A nanobody against a BolA family transcriptional regulator

Tyr13, an aromatic residue in a helix of the BolA family transcriptional regulator from a Gammaproteobacteria bacterium, offers a binder both a ring to pack against and a backbone to pair with. The surrounding site mixes hydrophobic Leu9 and Leu57 with acidic Glu8, Asp56 and Glu62. All structures and changes in binding described here are computed, not measured.

Target sequence: MDNNQIQELIRSYLDDVSDLSISGQDCNFSIKIVSKDFINMSTIDRHKVIMKLFTDLLQSGELHAISLDLKAPSEV

Starting nanobody: QVQLQESGGGLVQAGGSLRLSCAASGSKTPLKRMGWYRQAPGKQREFVAISLTESTIYAGSVKGRFTISRDNAKNTVYLQMNSLEPEDTAVYYCNVVPKMSDYWGQGTQVTVSA

Computed backbone of the complex, before any changes:
Amino acid sequence: MDNNQIQELIRSYLDDVSDLSISGQDCNFSIKIVSKDFINMSTIDRHKVIMKLFTDLLQSGELHAISLDLKAPSEV
Amino acid sequence: QVQLQESGGGLVQAGGSLRLSCAASGSKTPLKRMGWYRQAPGKQREFVAISLTESTIYAGSVKGRFTISRDNAKNTVYLQMNSLEPEDTAVYYCNVVPKMSDYWGQGTQVTVSA
């Protein structure tokens, strides 16, 4: 997978993304997301909803590992 | 409240082709992500193909044999399945994910005989 595919996946899933930073290559990515959709969500819940987006790709082998940094706009 | 209707499944011999369609209705905005999944008896549902706004993603097992495409004016996604193998036998589901909400069709059966 590449950076553009990951961006499109995330932006198709969340309503409001004020910042999106993706680093890494091929199947290992570090992803930082700032979104109003995370307001009033615990860190665990944020990870659960975002990991749901990638679970099938991890199982298929299109992704190997993802690291997430998920924040509401007031937290940056 | 998106409704999905799959069609195009059936029985086909190995090496054959089928074209699946899925029409989405009830959405007032263009769907950014439309996809196909499949589930064989006794197995977990697996990803097949995803159509995004500008790119596509394929499962490794179908690359080069299956092609996903879409008609945004009709909110319809297609799956062209070529060189079918018995291992492709499954119920194929259409999926859309607007705003973190999953919508699934009822599924269409694809059976590939040896």
């Amino acid at each position: 997978m590449d950076n553009n595919q990951i961006q499109e996946l995330i932006r198709s899933y969340l309503d409001d993304v004020s910042d999106l930073s993706i680093s890494g290559q091929d199947c290992n990515f570090s992803i930082k997301i700032v979104s109003k959709d995370f307001i009033n969500m615990s860190t665990i819940d944020r990870h659960k909803v975002i990991m749901k987006l990638f679970t099938d790709l991890l199982q298929s082998g299109e992704l190997h590992a993802i690291s997430l940094d998920l924040k509401a706009p007031s937290e940056v | 409240q998106v409704q999905l209707q799959e069609s195009g499944g059936g029985l086909v011999q190995a090496g054959g082709s089928l074209r699946l369609s899925c029409a989405a209705s009830g959405s007032k905005t263009p769907l950014k992500r439309m996809g196909w999944y499949r589930q064989a008896p006794g197995k977990q549902r697996e990803f097949v193909a995803i159509s995004l706004t500008e790119s596509t993603i394929y499962a490794g097992s179908v690359k080069g044999r299956f092609t996903i495409s879409r008609d945004n004016a009709k909110n319809t996604v297609y799956l062209q399945m070529n060189s079918l193998e018995p291992e492709d036998t499954a119920v194929y589901y259409c999926n859309v994910v607007p705003k973190m909400s999953d919508y699934w069709g009822q599924g269409t059966q694809v059976t590939v005989s040896a």

Nanobody numbering is sequential, and every swap is in the nanobody. Initially, its CDR2 loop meets target Gln5, Glu8 and Leu9, CDR1 meets Leu9 and Ser12, CDR3 covers Tyr13 to Asp15, and the framework reaches Asp56, Leu57 and Glu62. Each mutant is built on and compared with the reference, the best design so far.

The first mutant combines leucine 31 to isoleucine, methionine 100 to leucine and aspartate 102 to phenylalanine, and is expected to enhance affinity. In CDR3, Phe102 packs against target Tyr13 and Lys52, where aspartate had no steady contact. Leu100 keeps the backbone hydrogen bond and packing with Tyr13 but gives up Leu14, while position 31 in CDR1 remains without a steady partner. Nanobody Thr53 and Lys99 gain hydrogen bonds to Glu8 and Leu14, respectively. The added aromatic packing is a plausible cause, although no swap is isolated. This mutant becomes the reference.

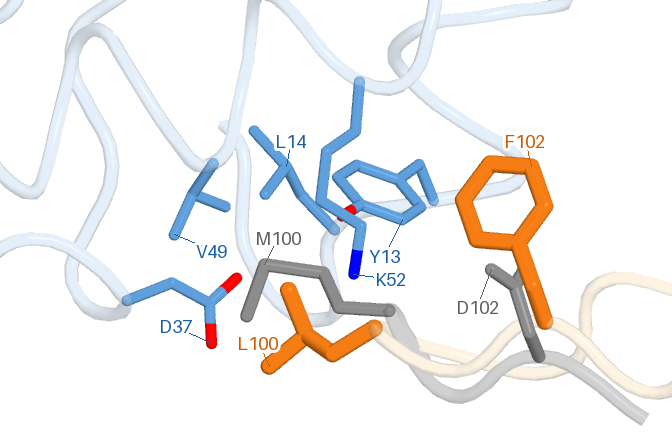
Methionine 100 to leucine and aspartate 102 to phenylalanine near target Tyr13, Leu14 and Lys52, with old side chains gray, new ones orange and target residues blue. Only one of the repeated predictions is pictured each time, with dashes for its possible hydrogen bonds; the text counts only contacts that most of the models share.

Serine 101 to glutamate leaves the score essentially unchanged and is not kept. Either residue only grazes target Tyr13, so the new charge appears to have no partner.

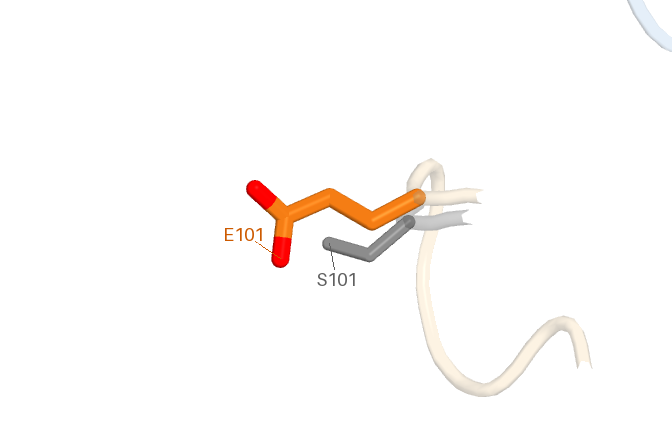
Serine 101 to glutamate, with no target residue close enough to draw.

Together, serine 55 to aspartate, tyrosine 58 to histidine and phenylalanine 102 to glutamine are predicted to destabilize the complex severely. The mutant cannot be placed reliably, so explanations rest on the old contacts. Ser55 hydrogen-bonded to target Glu8, which an aspartate could repel, and glutamine removes the ring beside Tyr13. Tyr58 had only brushed Glu62.

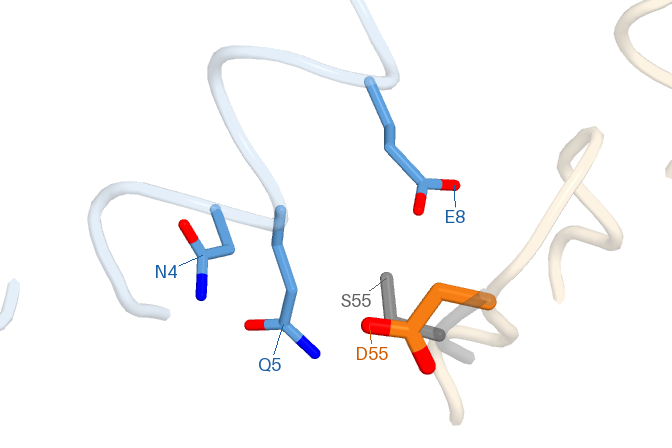
Serine 55 to aspartate near target Asn4, Gln5 and Glu8.

Lysine 99 to glycine is expected to reduce affinity. The lysine hydrogen-bonded to the backbone of target Arg11 and Leu14 and lay against Leu14 and Asp15, whereas glycine makes only glancing contact with Ser12 and Tyr13. A long side chain with a charged tip seems to anchor CDR3 here, and the reference retains it.

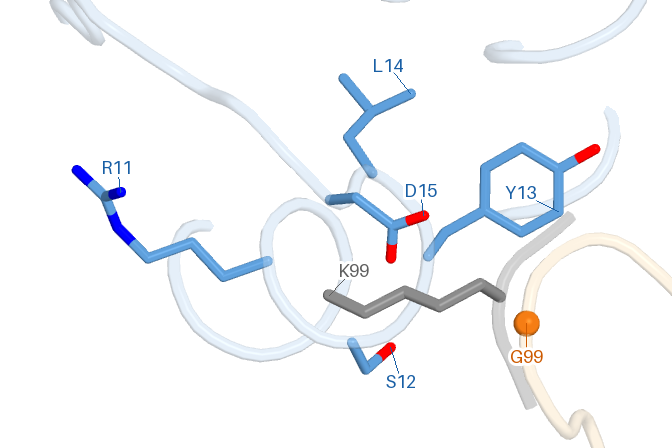
Lysine 99 to glycine beside target Arg11 through Asp15.

A mutant carrying leucine 52 to phenylalanine, serine 55 to glutamate and phenylalanine 102 to leucine is far inferior by the score. No dependable binding mode emerges. Possible causes include extra bulk where Leu52 fitted against target Glu8 and Leu9, an acid facing Glu8, and loss of aromatic packing on Tyr13.

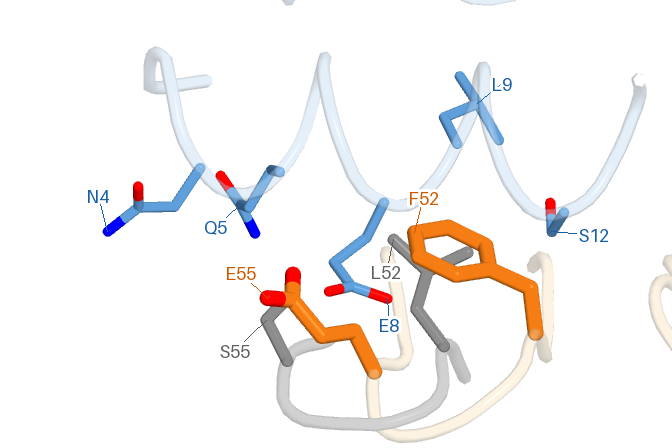
Leucine 52 to phenylalanine and serine 55 to glutamate near target Gln5, Glu8 and Leu9.

Arginine 33 to tryptophan, leucine 52 to phenylalanine and isoleucine 57 to threonine are jointly expected to hurt greatly. Again the modelled placement is uncertain. All three original residues rested on target Leu9, so two large rings may crowd it while threonine offers less hydrophobic surface.

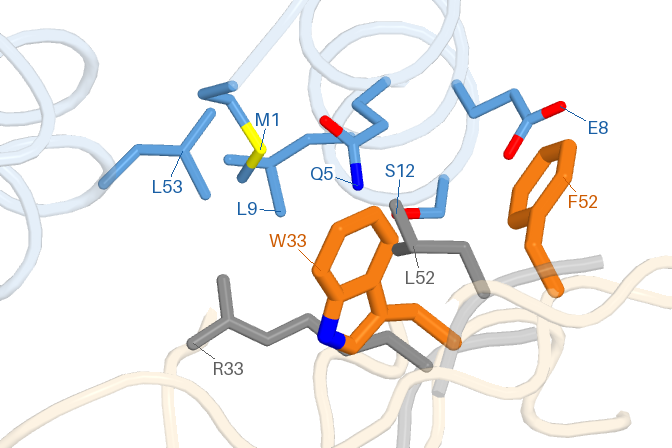
Arginine 33 to tryptophan and leucine 52 to phenylalanine around target Glu8, Leu9 and Ser12.

Glutamate 54 to arginine is predicted to be neutral, and the reference stands. This CDR2 residue bonds to target Glu8 through its backbone, which arginine does equally. Reversing the charge creates no salt bridge.

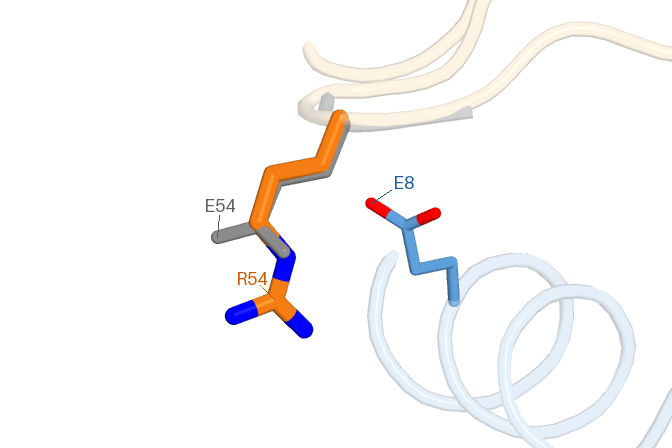
Glutamate 54 to arginine beside target Glu8.

Combining leucine 52 to methionine, serine 55 to alanine and leucine 100 to glycine is expected to hurt. Met52 preserves packing on target Glu8 and Leu9, but Ala55 keeps only the backbone bond to Glu8. Gly100 loses its hydrogen bond and packing with Tyr13, and nanobody Val97 and Phe102 also lose their grip on that residue. The loosened CDR3 and the missing serine hydroxyl may both contribute.

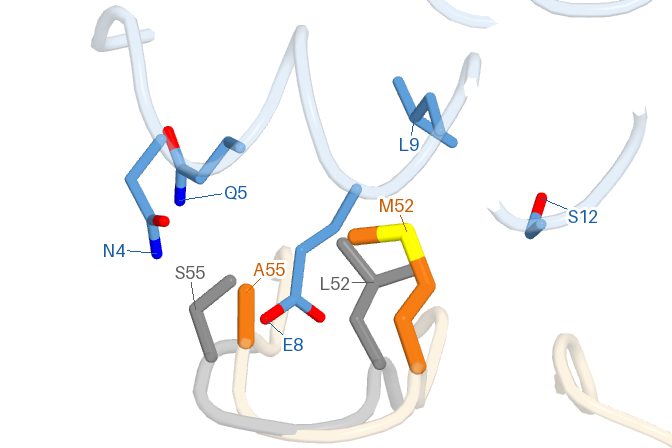
Leucine 52 to methionine and serine 55 to alanine near target Gln5, Glu8 and Leu9.

With threonine 53 to isoleucine, predicted affinity is about the same, and the swap is dropped. The backbone hydrogen bond to target Glu8 survives, suggesting that the side chain matters little.

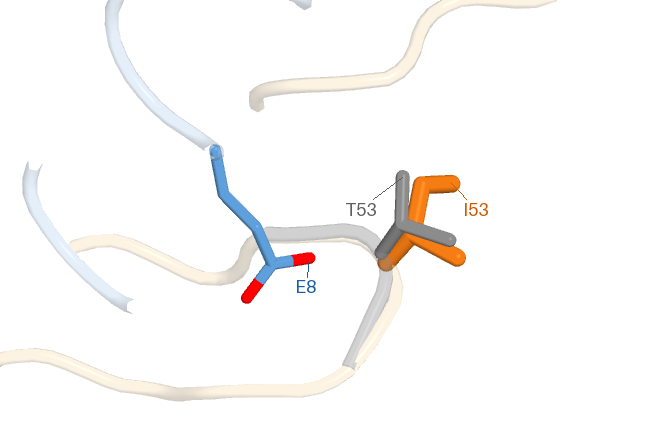
Threonine 53 to isoleucine beside target Glu8.

Arginine 33 to histidine is predicted to stabilize the complex. In CDR1, arginine packed on target Leu9, whereas histidine only lightly touches Leu9, Ser12 and Leu53. Elsewhere, nanobody Arg45 gains a salt bridge with Asp56 as Tyr37 loses its hydrogen bond there, Ile57 reaches Met1, and Lys99 packs on Ser12. The shorter residue may let its neighbors settle, but its own contacts do not explain the gain. This mutant is the new reference.

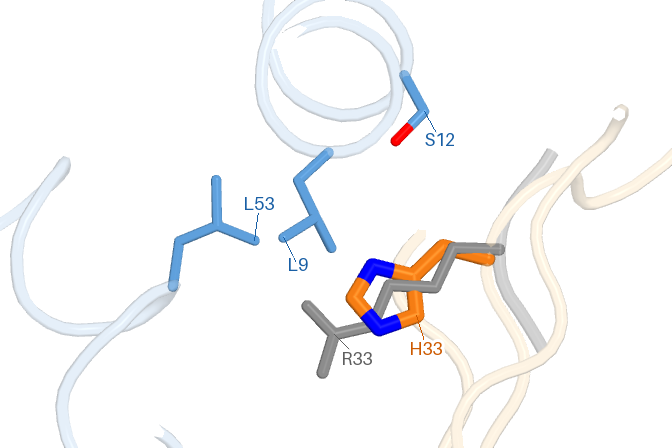
Arginine 33 to histidine near target Leu9, Ser12 and Leu53.

Histidine 33 to glutamine, leucine 100 to methionine and phenylalanine 102 to aspartate together are expected to reduce affinity sharply. Gln33 hydrogen-bonds to target Ser12, Met100 extends to Leu14, Asp37 and Met41, and Asp102 forms a salt bridge with Lys52. These additions apparently fail to offset the losses, which include phenylalanine's packing on Tyr13, Lys52 and Leu53.

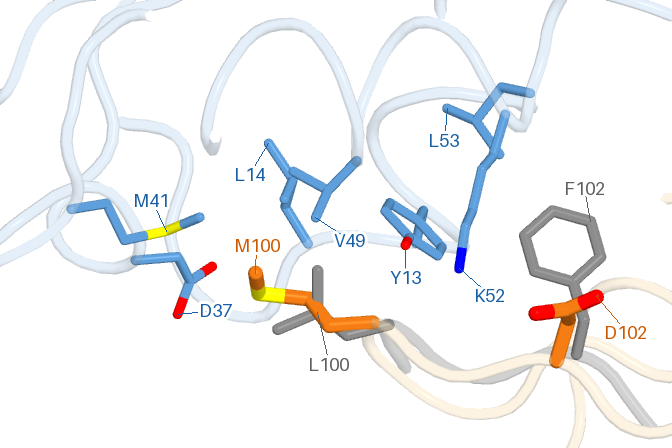
Leucine 100 to methionine and phenylalanine 102 to aspartate near target Tyr13, Leu14, Lys52 and Leu53.

The mutant with proline 30 to valine, histidine 33 to valine and leucine 100 to methionine is markedly inferior by the score. Position 30 has no steady contact either way, Val33 skims target Leu9 and Ser12, and Met100 adds Leu14 and Asp37. However, nanobody Ile57 leaves Leu9, and Lys99 loses Arg11 and Ser12. Since Phe102 is still present, that ring alone does not secure the interface.

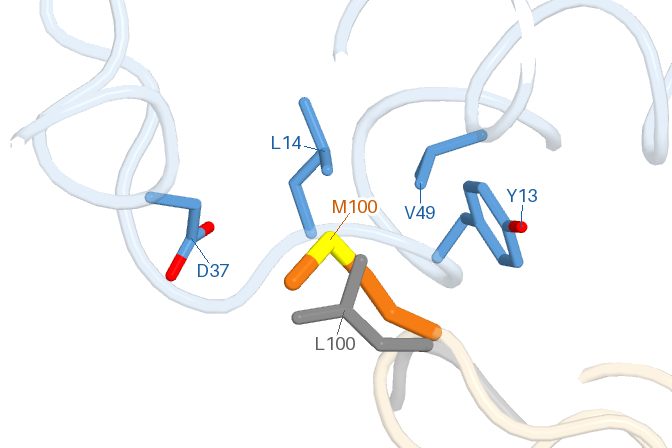
Leucine 100 to methionine near target Tyr13, Leu14 and Asp37.

Swapping isoleucine 50 to methionine, leucine 52 to phenylalanine and serine 55 to glutamine is predicted to destabilize the complex strongly. Met50 packs more closely on target Leu57 and Phe52 still meets Glu8 and Leu9, but Gln55 loses both of serine's hydrogen bonds to Glu8. Framework Phe47 also loses Ser60 and Glu62. Larger residues may displace CDR2, though their effects cannot be separated.

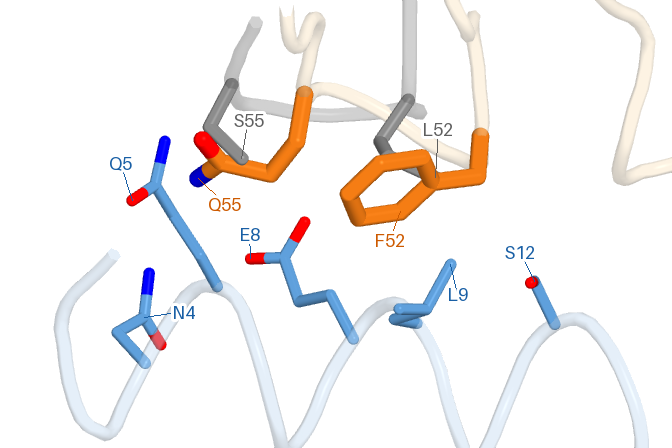
Leucine 52 to phenylalanine and serine 55 to glutamine near target Gln5, Glu8 and Leu9.

Isoleucine 57 to tyrosine alone is expected to hurt substantially. The tyrosine keeps target Met1 and Gln5, reaches Leu57 and hydrogen-bonds to Glu62, but abandons Leu9. Nanobody Lys99 also loses Arg11 and Ser12. A compact aliphatic side chain on Leu9 seems worth more than the new polar bond.

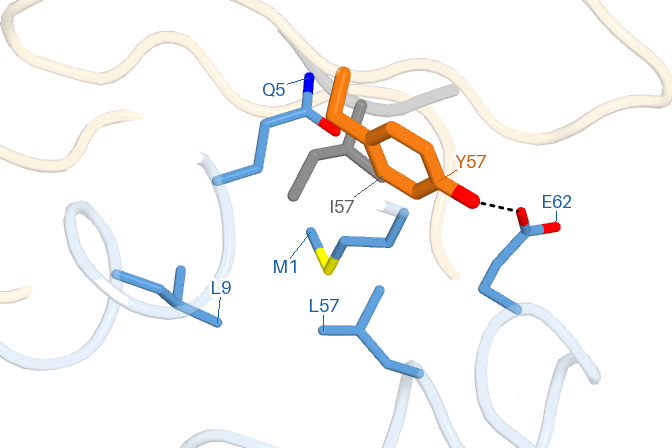
Isoleucine 57 to tyrosine among target Met1, Gln5, Leu9, Leu57 and Glu62.

Leucine 52 to glycine, glutamate 54 to aspartate and lysine 99 to arginine give a mutant that is far inferior by the score. Its position on the target is unresolved. Glycine removes the side chain that covered target Glu8 and Leu9, aspartate shortens one beside Glu8, and arginine may not reproduce lysine's bonds to Arg11 and Leu14.

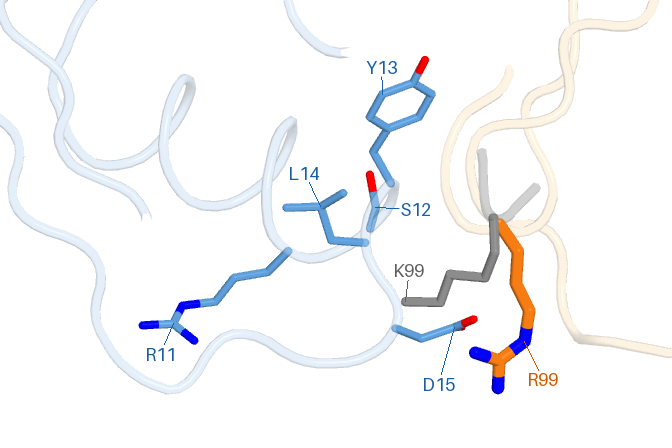
Lysine 99 to arginine, overlaid on the reference pose, beside target Arg11 through Asp15.

Leucine 52 to tyrosine, isoleucine 57 to asparagine and leucine 100 to phenylalanine are together expected to reduce affinity greatly. Modelling yields no trustworthy arrangement. The swaps replace aliphatic residues on target Leu9 and Tyr13 with two rings and an amide, which may fit those surfaces poorly.

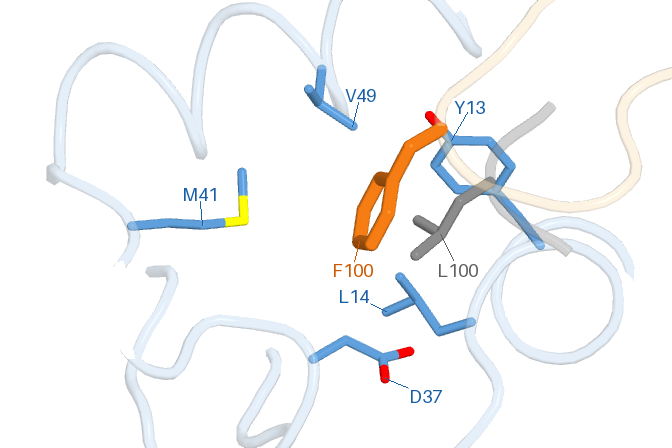
Leucine 100 to phenylalanine near target Tyr13, Leu14 and Asp37.

The best design therefore carries Ile31, His33, Leu100 and Phe102. It is far superior to the start by the score, and its interface is predicted with confidence.

Final nanobody: QVQLQESGGGLVQAGGSLRLSCAASGSKTPIKHMGWYRQAPGKQREFVAISLTESTIYAGSVKGRFTISRDNAKNTVYLQMNSLEPEDTAVYYCNVVPKLSFYWGQGTQVTVSA

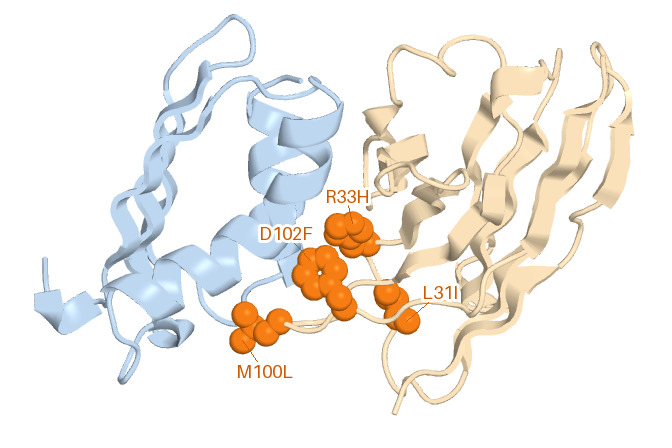
The final complex, with the target pale blue, the nanobody pale orange and side chains that differ from the start as orange spheres.

For this target, the predictions favor surrounding Tyr13 with nanobody Val97, Leu100 and an aromatic residue at 102, with Lys99 bonded to the adjacent target backbone. Target Leu9 is best covered by aliphatic Leu52 and Ile57, with histidine nearby at 33. Target Glu8 takes backbone hydrogen bonds from nanobody positions 53 to 55 and suits a small hydroxyl side chain at 55, while framework Tyr37, Arg45 and Phe47 hold the region around Asp56. Positions 53, 54 and 101 tolerate the single swaps tried. The predictions argue against glycine at 99 and tyrosine at 57 and, less firmly because those swaps came in groups, against rings at 52, acids at 55, glycine at 100 and loss of the ring at 102.